Researcher: The target is a DUF2267 domain-containing protein from Streptomycetaceae, possibly just one domain of it: MRGRGPGRRGRLAGDPRRSSQHSTEGGRRMDEREFVRTVAERTGLSRQEAGDLTWATLETLAHRLSPGEARDLITELPEGLAEAVRRGTTDRIERFGHYDSVRRVAERTMLKEEEADRGVRTILAVLREAISEKEFNDLMSQLGTDFSQALESAG

The starting design is a 90-residue minibinder: DRRDRRDRRRDRDGRRDRRRDRRRDGLLGLLDYLRGKGNRLRDEYRRVKRFLRDNGGSDEEADKVRDAFRQAVKPYYEEVDELWDEIERA

Structure prediction before any mutation:
């Protein structure tokens, strides 16, 4: 059966057909593969595990975001990661903290809670590097101080 | 006899381009196939996890199931990682 998994049909997280752009122009654009590879390196996970972690984290965090903030975030993410945010976007904004985010991510992946905790913190740190300072500050403002404290303790 | 050198050169260049395209498409297809295998195991894991929860499974039983499925997907995910690198080189 071709095309199983409708959320991934015709496009993979870390789409290999989009050749990696090695930009020498000094642009700070982090594509999906570089993002996921960075997460994998910092967490010790395989790239597929890091991809699943990244997707689950972005989808989970998007439940905390207003539709306007989600749209703003999407404009600064590569398409595969933007899709995860779109999947998580809802008119009914949820109010859960960092710990509940970790539990949700662990439930959506094969990771232990300890690994998911490190993963969520790592993804926030990589987002800080990957998107504009303004957009990152707006994101963290909607997530709240619980997430800001979690990011700082990742060290 | 004058399917000439110009036509042969163009055929060779076009054949090389088509061969490179077919190789890349083949690798992408294999990557999709292997990710599909891994994703099906992940989906099966979710069903087994829910079954354990609904039927009084302990945290230790859930951990053993997670570890078993994670071990089962590992060779697929490792091969997908290698294919990513190969596709990037192509």
């Amino acid at each position: 059966m071709r095309g199983r998994g409708p959320g991934r049909r015709g496009r993979l997280a870390g789409d290999p057909r989009r050749s990696s752009q090695h930009s020498t122009e000094g642009g700070r654009r982090m594509d999906e593969r570089e993002f996921v590879r960075t997460v994998a390196e910092r967490t010790g996970l395989s790239r597929q595990e890091a991809g699943d972690l990244t997707w689950a984290t972005l989808e989970t965090l998007a439940h905390r975001l207003s539709p306007g903030e989600a749209r703003d975030l999407i404009t600064e993410l590569p398409e595969g990661l933007a899709e995860a945010v779109r999947r998580g976007t809802t008119d009914r904004i949820e109010r859960f903290g960092h710990y509940d985010s970790v539990r949700r991510v662990a439930e959506r992946t094969m990771l232990k809670e300890e690994e998911a905790d490190r993963g969520v913190r790592t993804i926030l740190a990589v987002l800080r590097e990957a998107i504009s300072e303004k957009e990152f500050n707006d994101l963290m403002s909607q997530l709240g101080t619980d997430f800001s404290q979690a990011l700082e303790s990742a060290g | 006899d004058r399917r000439d050198r110009r036509d042969r050169r163009r055929d060779r260049d076009g054949r090389r381009d088509r061969r490179r395209d077919r190789r890349r498409d083949g690798l992408l297809g294999l990557l999709d196939y292997l990710r599909g295998k891994g994703n099906r195991l992940r989906d099966e894991y979710r069903r087994v996890k829910r079954f354990l929860r609904d039927n009084g499974g302990s945290d230790e039983e859930a951990d053993k199931v997670r570890d078993a499925f994670r071990q089962a997907v590992k060779p697929y995910y490792e091969e997908v990682d290698e294919l990513w690198d190969e596709i990037e080189r192509a």

Where do they meet?

Modeller: The structures and outcomes here are all computational predictions, not measurements. On the target, loop residue Met110 is surrounded by binder Arg42 and Tyr45 from helix 1, and Arg66, Arg70 and Val73 from helix 2. Target Glu49, Asp52 and Glu115 form an acidic patch nearby. Further along helix 2, binder Asp85 and Glu88 face a basic patch of target Arg33, Arg37 and Arg47.

Researcher: What happens with R42M and R70H?

Modeller: The pair is predicted to be damaging. Binder Arg42 forms a salt bridge with target Asp52, and Arg70 with target Glu49 and Glu115. Neutral methionine and mostly uncharged histidine would probably lose that attraction, but the variant cannot be placed reliably.

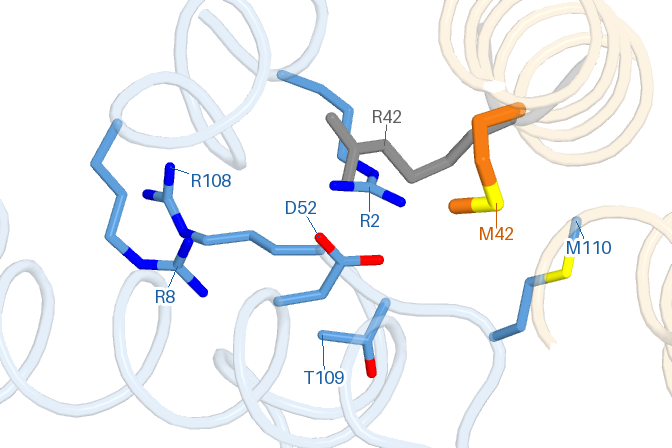
R42M near target Asp52 and Met110, with the old side chain gray, the new one orange and target residues blue. These views use one predicted model apiece and draw its polar contacts as dashes; the discussion ignores those that don't recur across predictions.

Researcher: And L28F, R70Y and Y77W?

Modeller: These are predicted to be damaging too. The binder shifts, and its Tyr70 hydrogen-bonds to target Glu49 but loses Glu115 and Met110. Binder Trp77 keeps the packing on target Gln48 and Glu49, while Phe28 only grazes the target. The missing charge at 70 is a plausible cause.

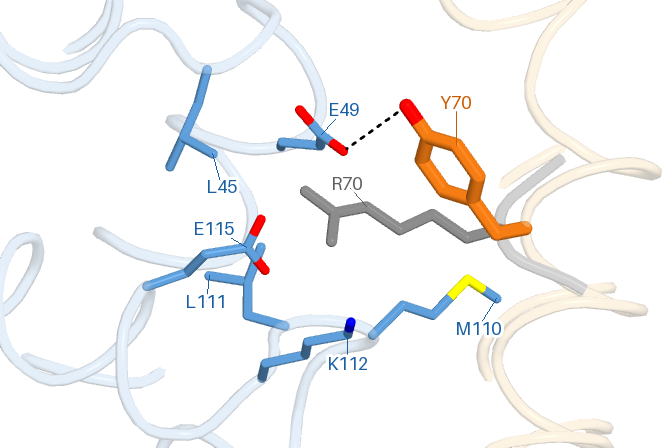
R70Y with target Glu49, Met110 and Glu115.

Researcher: What about D81V with E88D, on helix 2?

Modeller: The prediction is damaging, with no dependable pose. Binder Asp81 hydrogen-bonds to target Gln48 and the Arg47 backbone, which valine's side chain cannot do. Asp88 keeps the charge that pairs with target Arg33 and Arg37, with less reach. Either change could be responsible.

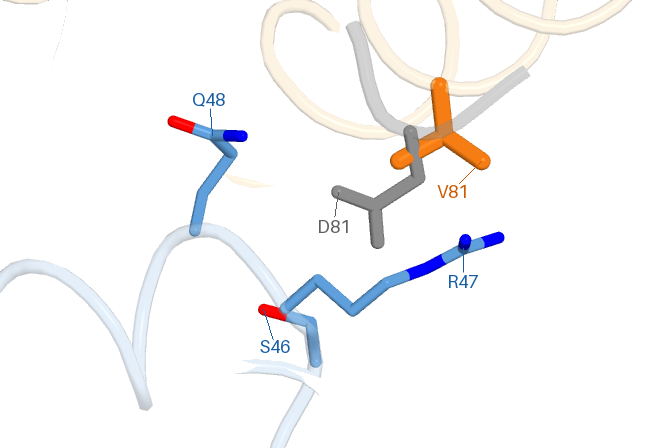
D81V laid onto the earlier pose, near target Ser46, Arg47 and Gln48.

Researcher: Suppose R70Y comes with R35K?

Modeller: That is predicted to be damaging. Binder position 35 only brushes target Gln48 either way. The pose moves, and Tyr70 again trades salt bridges for a hydrogen bond and packing with target Glu49, suggesting that a neutral donor serves this acidic patch less well.

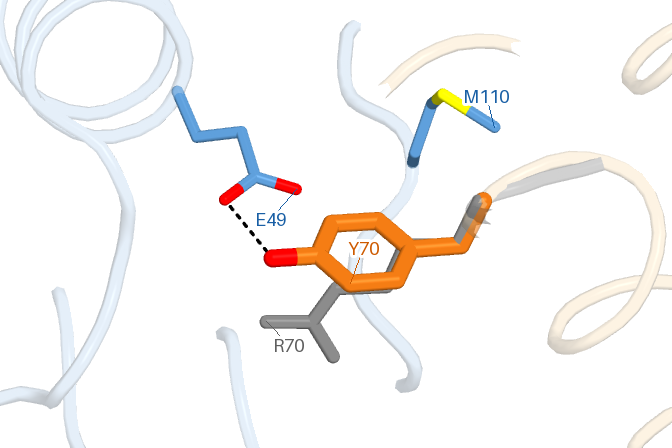
R70Y near target Glu49 and Met110, with the old binder laid onto the new pose.

Researcher: How do R66D and W84Y fare?

Modeller: They are predicted to be severely damaging. Binder Arg66 lies against target Met110 and Lys112, and Trp84 against target Arg33. Aspartate would remove a like-charge pairing with Lys112, but also the long side chain that packs there. With no trustworthy pose, the cause is uncertain.

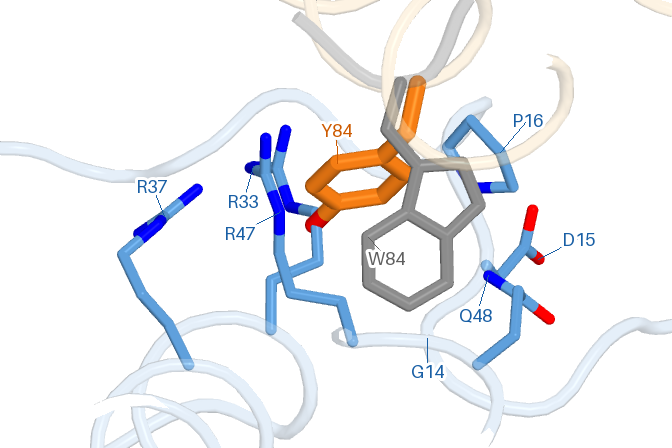
W84Y laid onto the earlier pose, near target Arg33, Arg37 and Arg47.

Researcher: And W84Y with D13L?

Modeller: This pair is predicted to be advantageous, and joins the best design so far. Binder Tyr84 rests on target Arg47 instead of Arg33; an aromatic ring suits arginine's flat, charged end. Binder Asp81 gains packing on target Ser46, while Glu88 loses its bridge to target Arg33. Leu13 makes no lasting contact, though it could help indirectly.

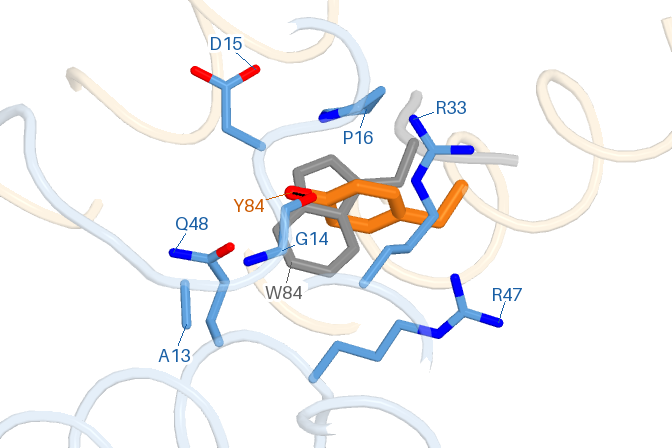
W84Y with target Arg33, Arg47 and Gln48.

Researcher: What do D67G, R70Q and D85V do to that design?

Modeller: They are predicted to be very damaging, and leave the pose unresolved. Neutral Gln70 and Val85 cannot reproduce the binder's salt bridges to target Glu49, Glu115 and Arg47. Binder Asp67 hardly meets target Lys112, but glycine there could loosen helix 2.

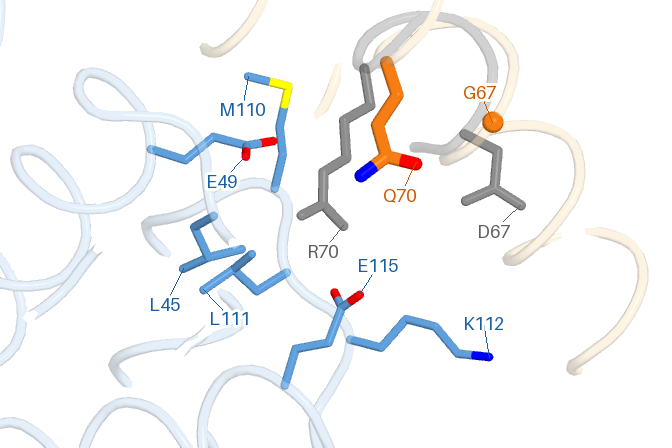
R70Q and D67G near target Glu49, Lys112 and Glu115.

Researcher: What about L30Q and L41M, on helix 1?

Modeller: Together they are predicted to be advantageous, and both are kept. Binder position 30 has no regular contact, and 41 only skims target Met110, before and after. Elsewhere, binder Asn39 gains a hydrogen bond to target Gln48, Arg46 packs on target Arg108, and Phe69 on target Met110. The effect may be indirect.

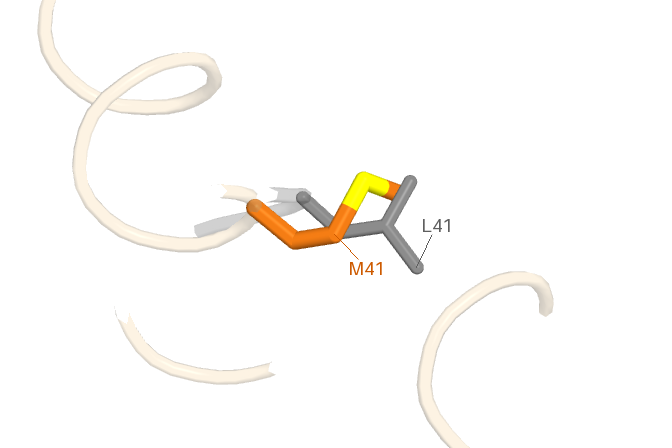
L41M, with no target residue close enough to draw.

Researcher: And Y45W, R46E and K49L?

Modeller: These are predicted to be tolerated, with no real gain, so they are not kept. The pose shifts, with binder Trp45 still on target Met110. Glu46 gives up the hydrogen bond and repulsion with target Arg108, and Leu49 exchanges polar bonds to target Glu107 for packing on Met110. Binder Arg70 and Val73 lose touch with that methionine, so gains and losses may cancel.

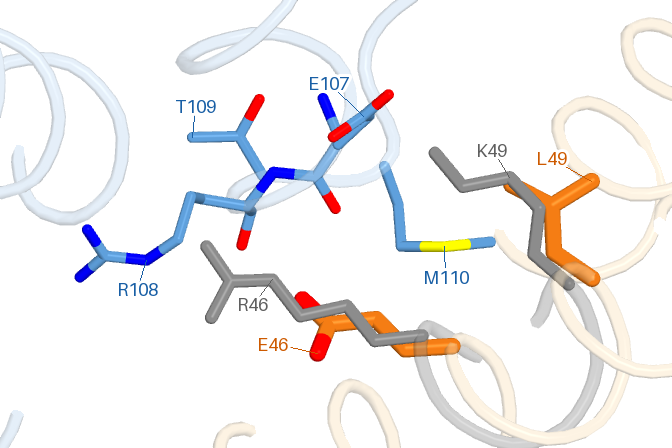
R46E and K49L near target Glu107, Arg108 and Met110, with the old binder laid onto the new pose.

Researcher: How about R42A with Y84M?

Modeller: The predicted effect is damaging. Binder Ala42 cannot bridge to target Asp52 and scarcely reaches Met110. Met84 loses most of the ring's packing on target Arg33 and Arg47. The binder moves, and new hydrogen bonds from its Tyr77 and Asp81 apparently fail to compensate.

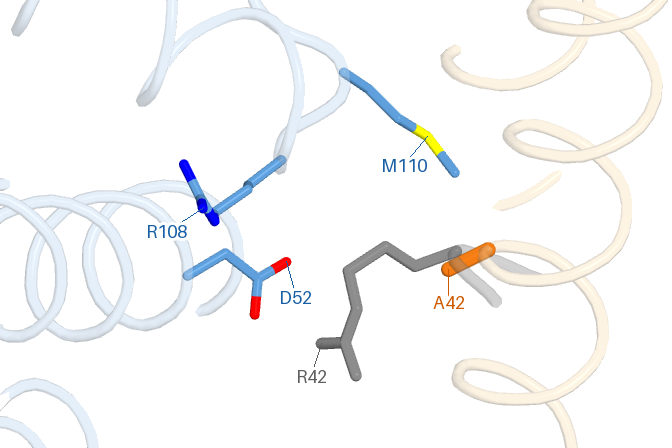
R42A with target Asp52, Arg108 and Met110.

Researcher: And R66D with V80F?

Modeller: That is predicted to be highly damaging, with no credible pose. Phenylalanine adds bulk where binder Val80 only grazes target Gln48. Asp66 has now fared badly with different partners, which hints that packing on target Met110 and Lys112 matters more than matching the lysine's charge.

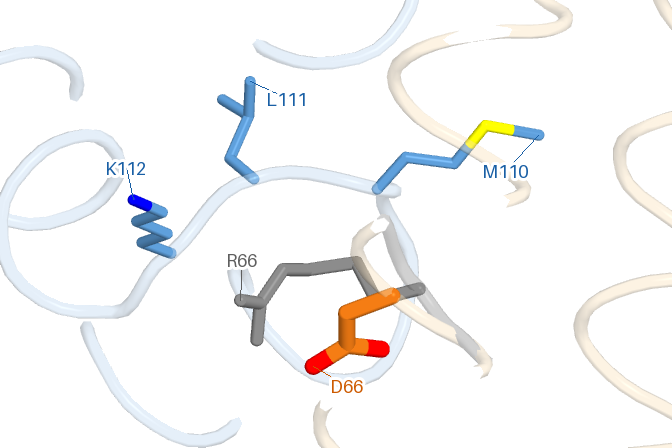
R66D laid onto the earlier pose, near target Met110, Leu111 and Lys112.

Researcher: What follows from R46K, R70L and Y84L?

Modeller: Again the set is predicted to be severely damaging, and its placement is uncertain. Binder Lys46 keeps the charge beside target Arg108, but Leu70 offers none to target Glu49 and Glu115, and Leu84 has no ring for the target's arginines. Their individual effects cannot be separated.

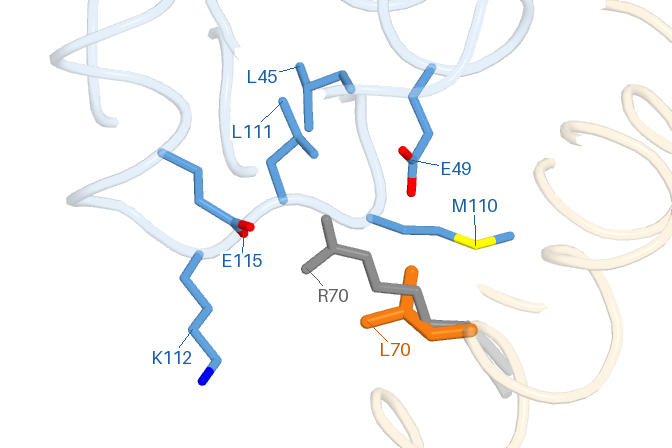
R70L laid onto the earlier pose, near target Glu49, Met110 and Glu115.

Researcher: And R42F with Y45G?

Modeller: They are predicted to be very damaging. In a shifted pose, binder Phe42 packs on target Thr109 and Met110 but loses Asp52. Gly45 leaves almost nothing against the methionine and may weaken helix 1. Binder Arg66 also comes away from target Lys112.

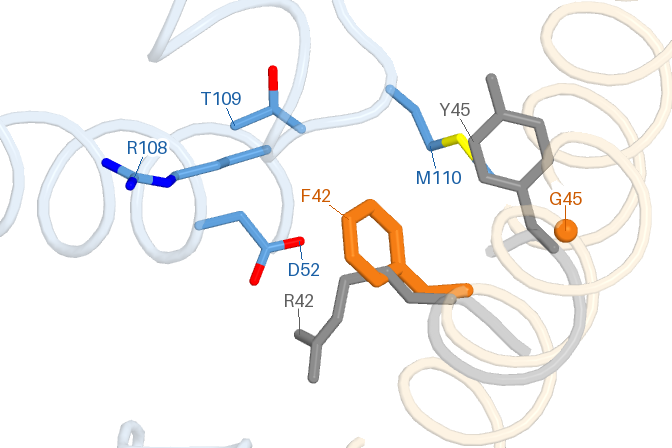
R42F and Y45G near target Asp52, Thr109 and Met110, with the old binder laid onto the new pose.

Researcher: What about R42W with Y45A?

Modeller: This too is predicted to be highly damaging. Binder Trp42 hydrogen-bonds to target Asp52 and packs on Gln48, Glu49 and Met110, while Ala45 still touches Met110. As the pose shifts, binder Arg46 takes over the Asp52 bridge, but Val73 loses the methionine. Restoring that bridge from elsewhere seems insufficient.

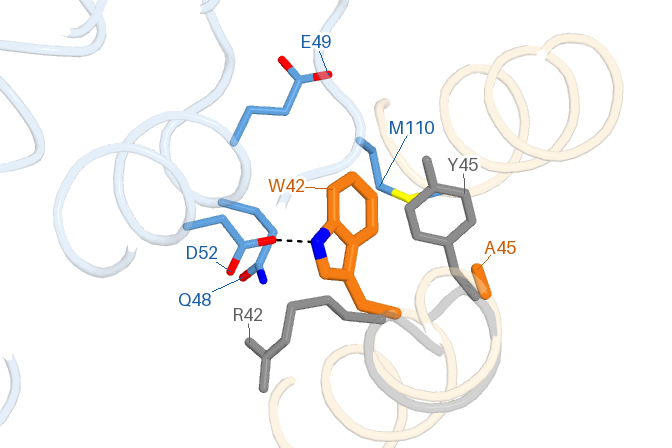
R42W and Y45A near target Gln48, Asp52 and Met110, with the old binder laid onto the new pose.

Researcher: And R42H, Y45G and Y77H?

Modeller: The combination is predicted to be severely damaging. Binder His42 loses target Asp52, and Gly45 and Val73 largely let go of target Met110. Binder His77 keeps its packing on target Gln48 and Glu49 and adds a hydrogen bond to Ser46, so the trouble more likely lies around the methionine.

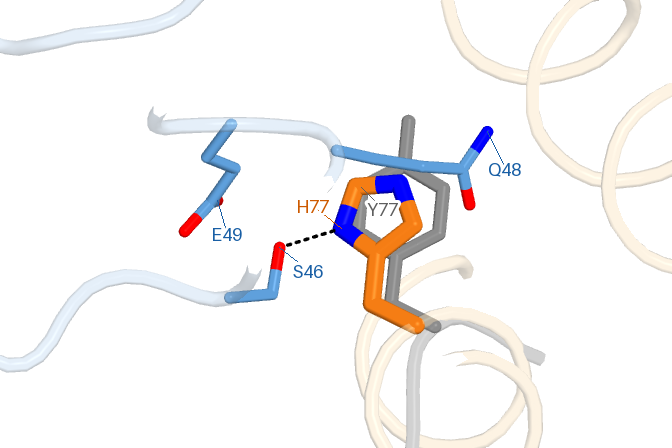
Y77H near target Ser46, Gln48 and Glu49, with the old binder laid onto the new pose.

Researcher: How do R35Q and D81E turn out?

Modeller: They are predicted to be damaging. Binder Gln35 makes only glancing contact. Glu81 gains a salt bridge with target Arg47 but loses the bond to its backbone and the packing on Ser46, and binder Tyr84 comes off Arg47. The shorter aspartate may fit better.

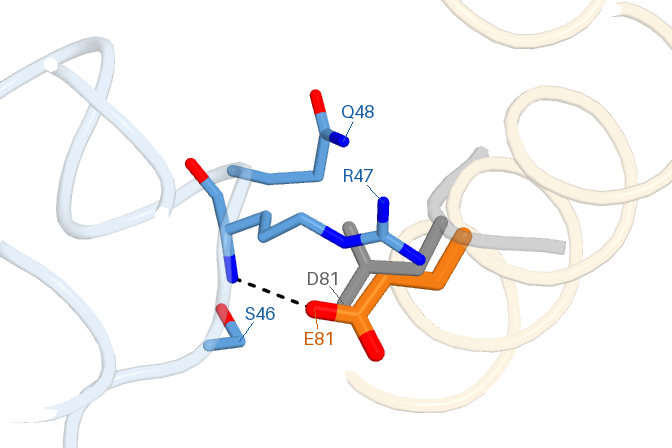
D81E near target Ser46, Arg47 and Gln48, with the old binder laid onto the new pose.

Researcher: And R9F, Y77H and E88D?

Modeller: These are predicted to be advantageous, and all are kept. Binder His77 adds target Ser46 to its packing on Gln48 and Glu49. Asp88 bridges to target Arg33 and Arg47, where glutamate reached Arg37 and Arg47. Phe9 has no persistent contact. No single change can take the credit.

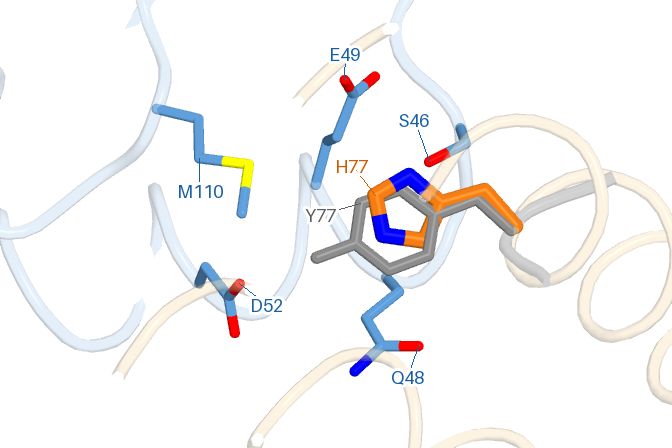
Y77H with target Ser46, Gln48 and Glu49.

Researcher: Which design is best overall?

Modeller: That last one, carrying R9F, D13L, L30Q, L41M, Y77H, W84Y and E88D. It is predicted to be far better than the start, with a confidently modelled interface: DRRDRRDRFRDRLGRRDRRRDRRRDGLLGQLDYLRGKGNRMRDEYRRVKRFLRDNGGSDEEADKVRDAFRQAVKPYHEEVDELYDEIDRA

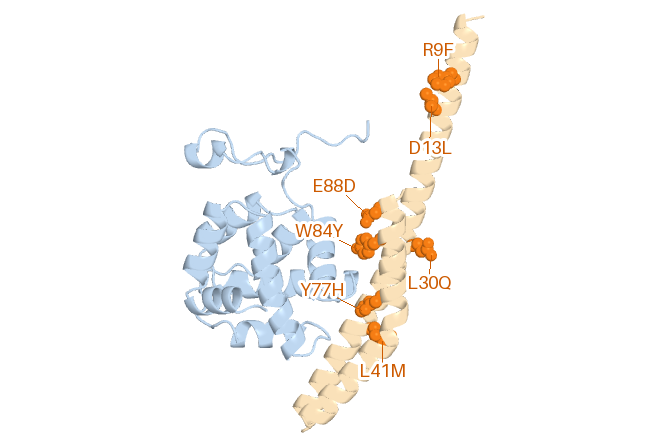
The final complex, with the target pale blue, the binder pale orange and changed side chains as orange spheres.

Researcher: So what does this target want from a binder?

Modeller: Changes always came in groups, so each preference is an inference. The predictions favor arginine at binder positions 42 and 70, pairing with target Asp52, Glu49 and Glu115 while flanking Met110. They favor enclosing that methionine with an aromatic ring at 45, long Arg66, and hydrophobic Phe69 and Val73.

Along the rest of helix 2, they favor histidine at 77 against target Ser46, Gln48 and Glu49, aspartate at 81 for the Arg47 backbone, and tyrosine at 84 with acids at 85 and 88 for target Arg33 and Arg47.

They argue against neutral residues at binder positions 42 and 70, tiny ones at 45, aspartate at 66, valine or glutamate at 81, and non-aromatic side chains at 84.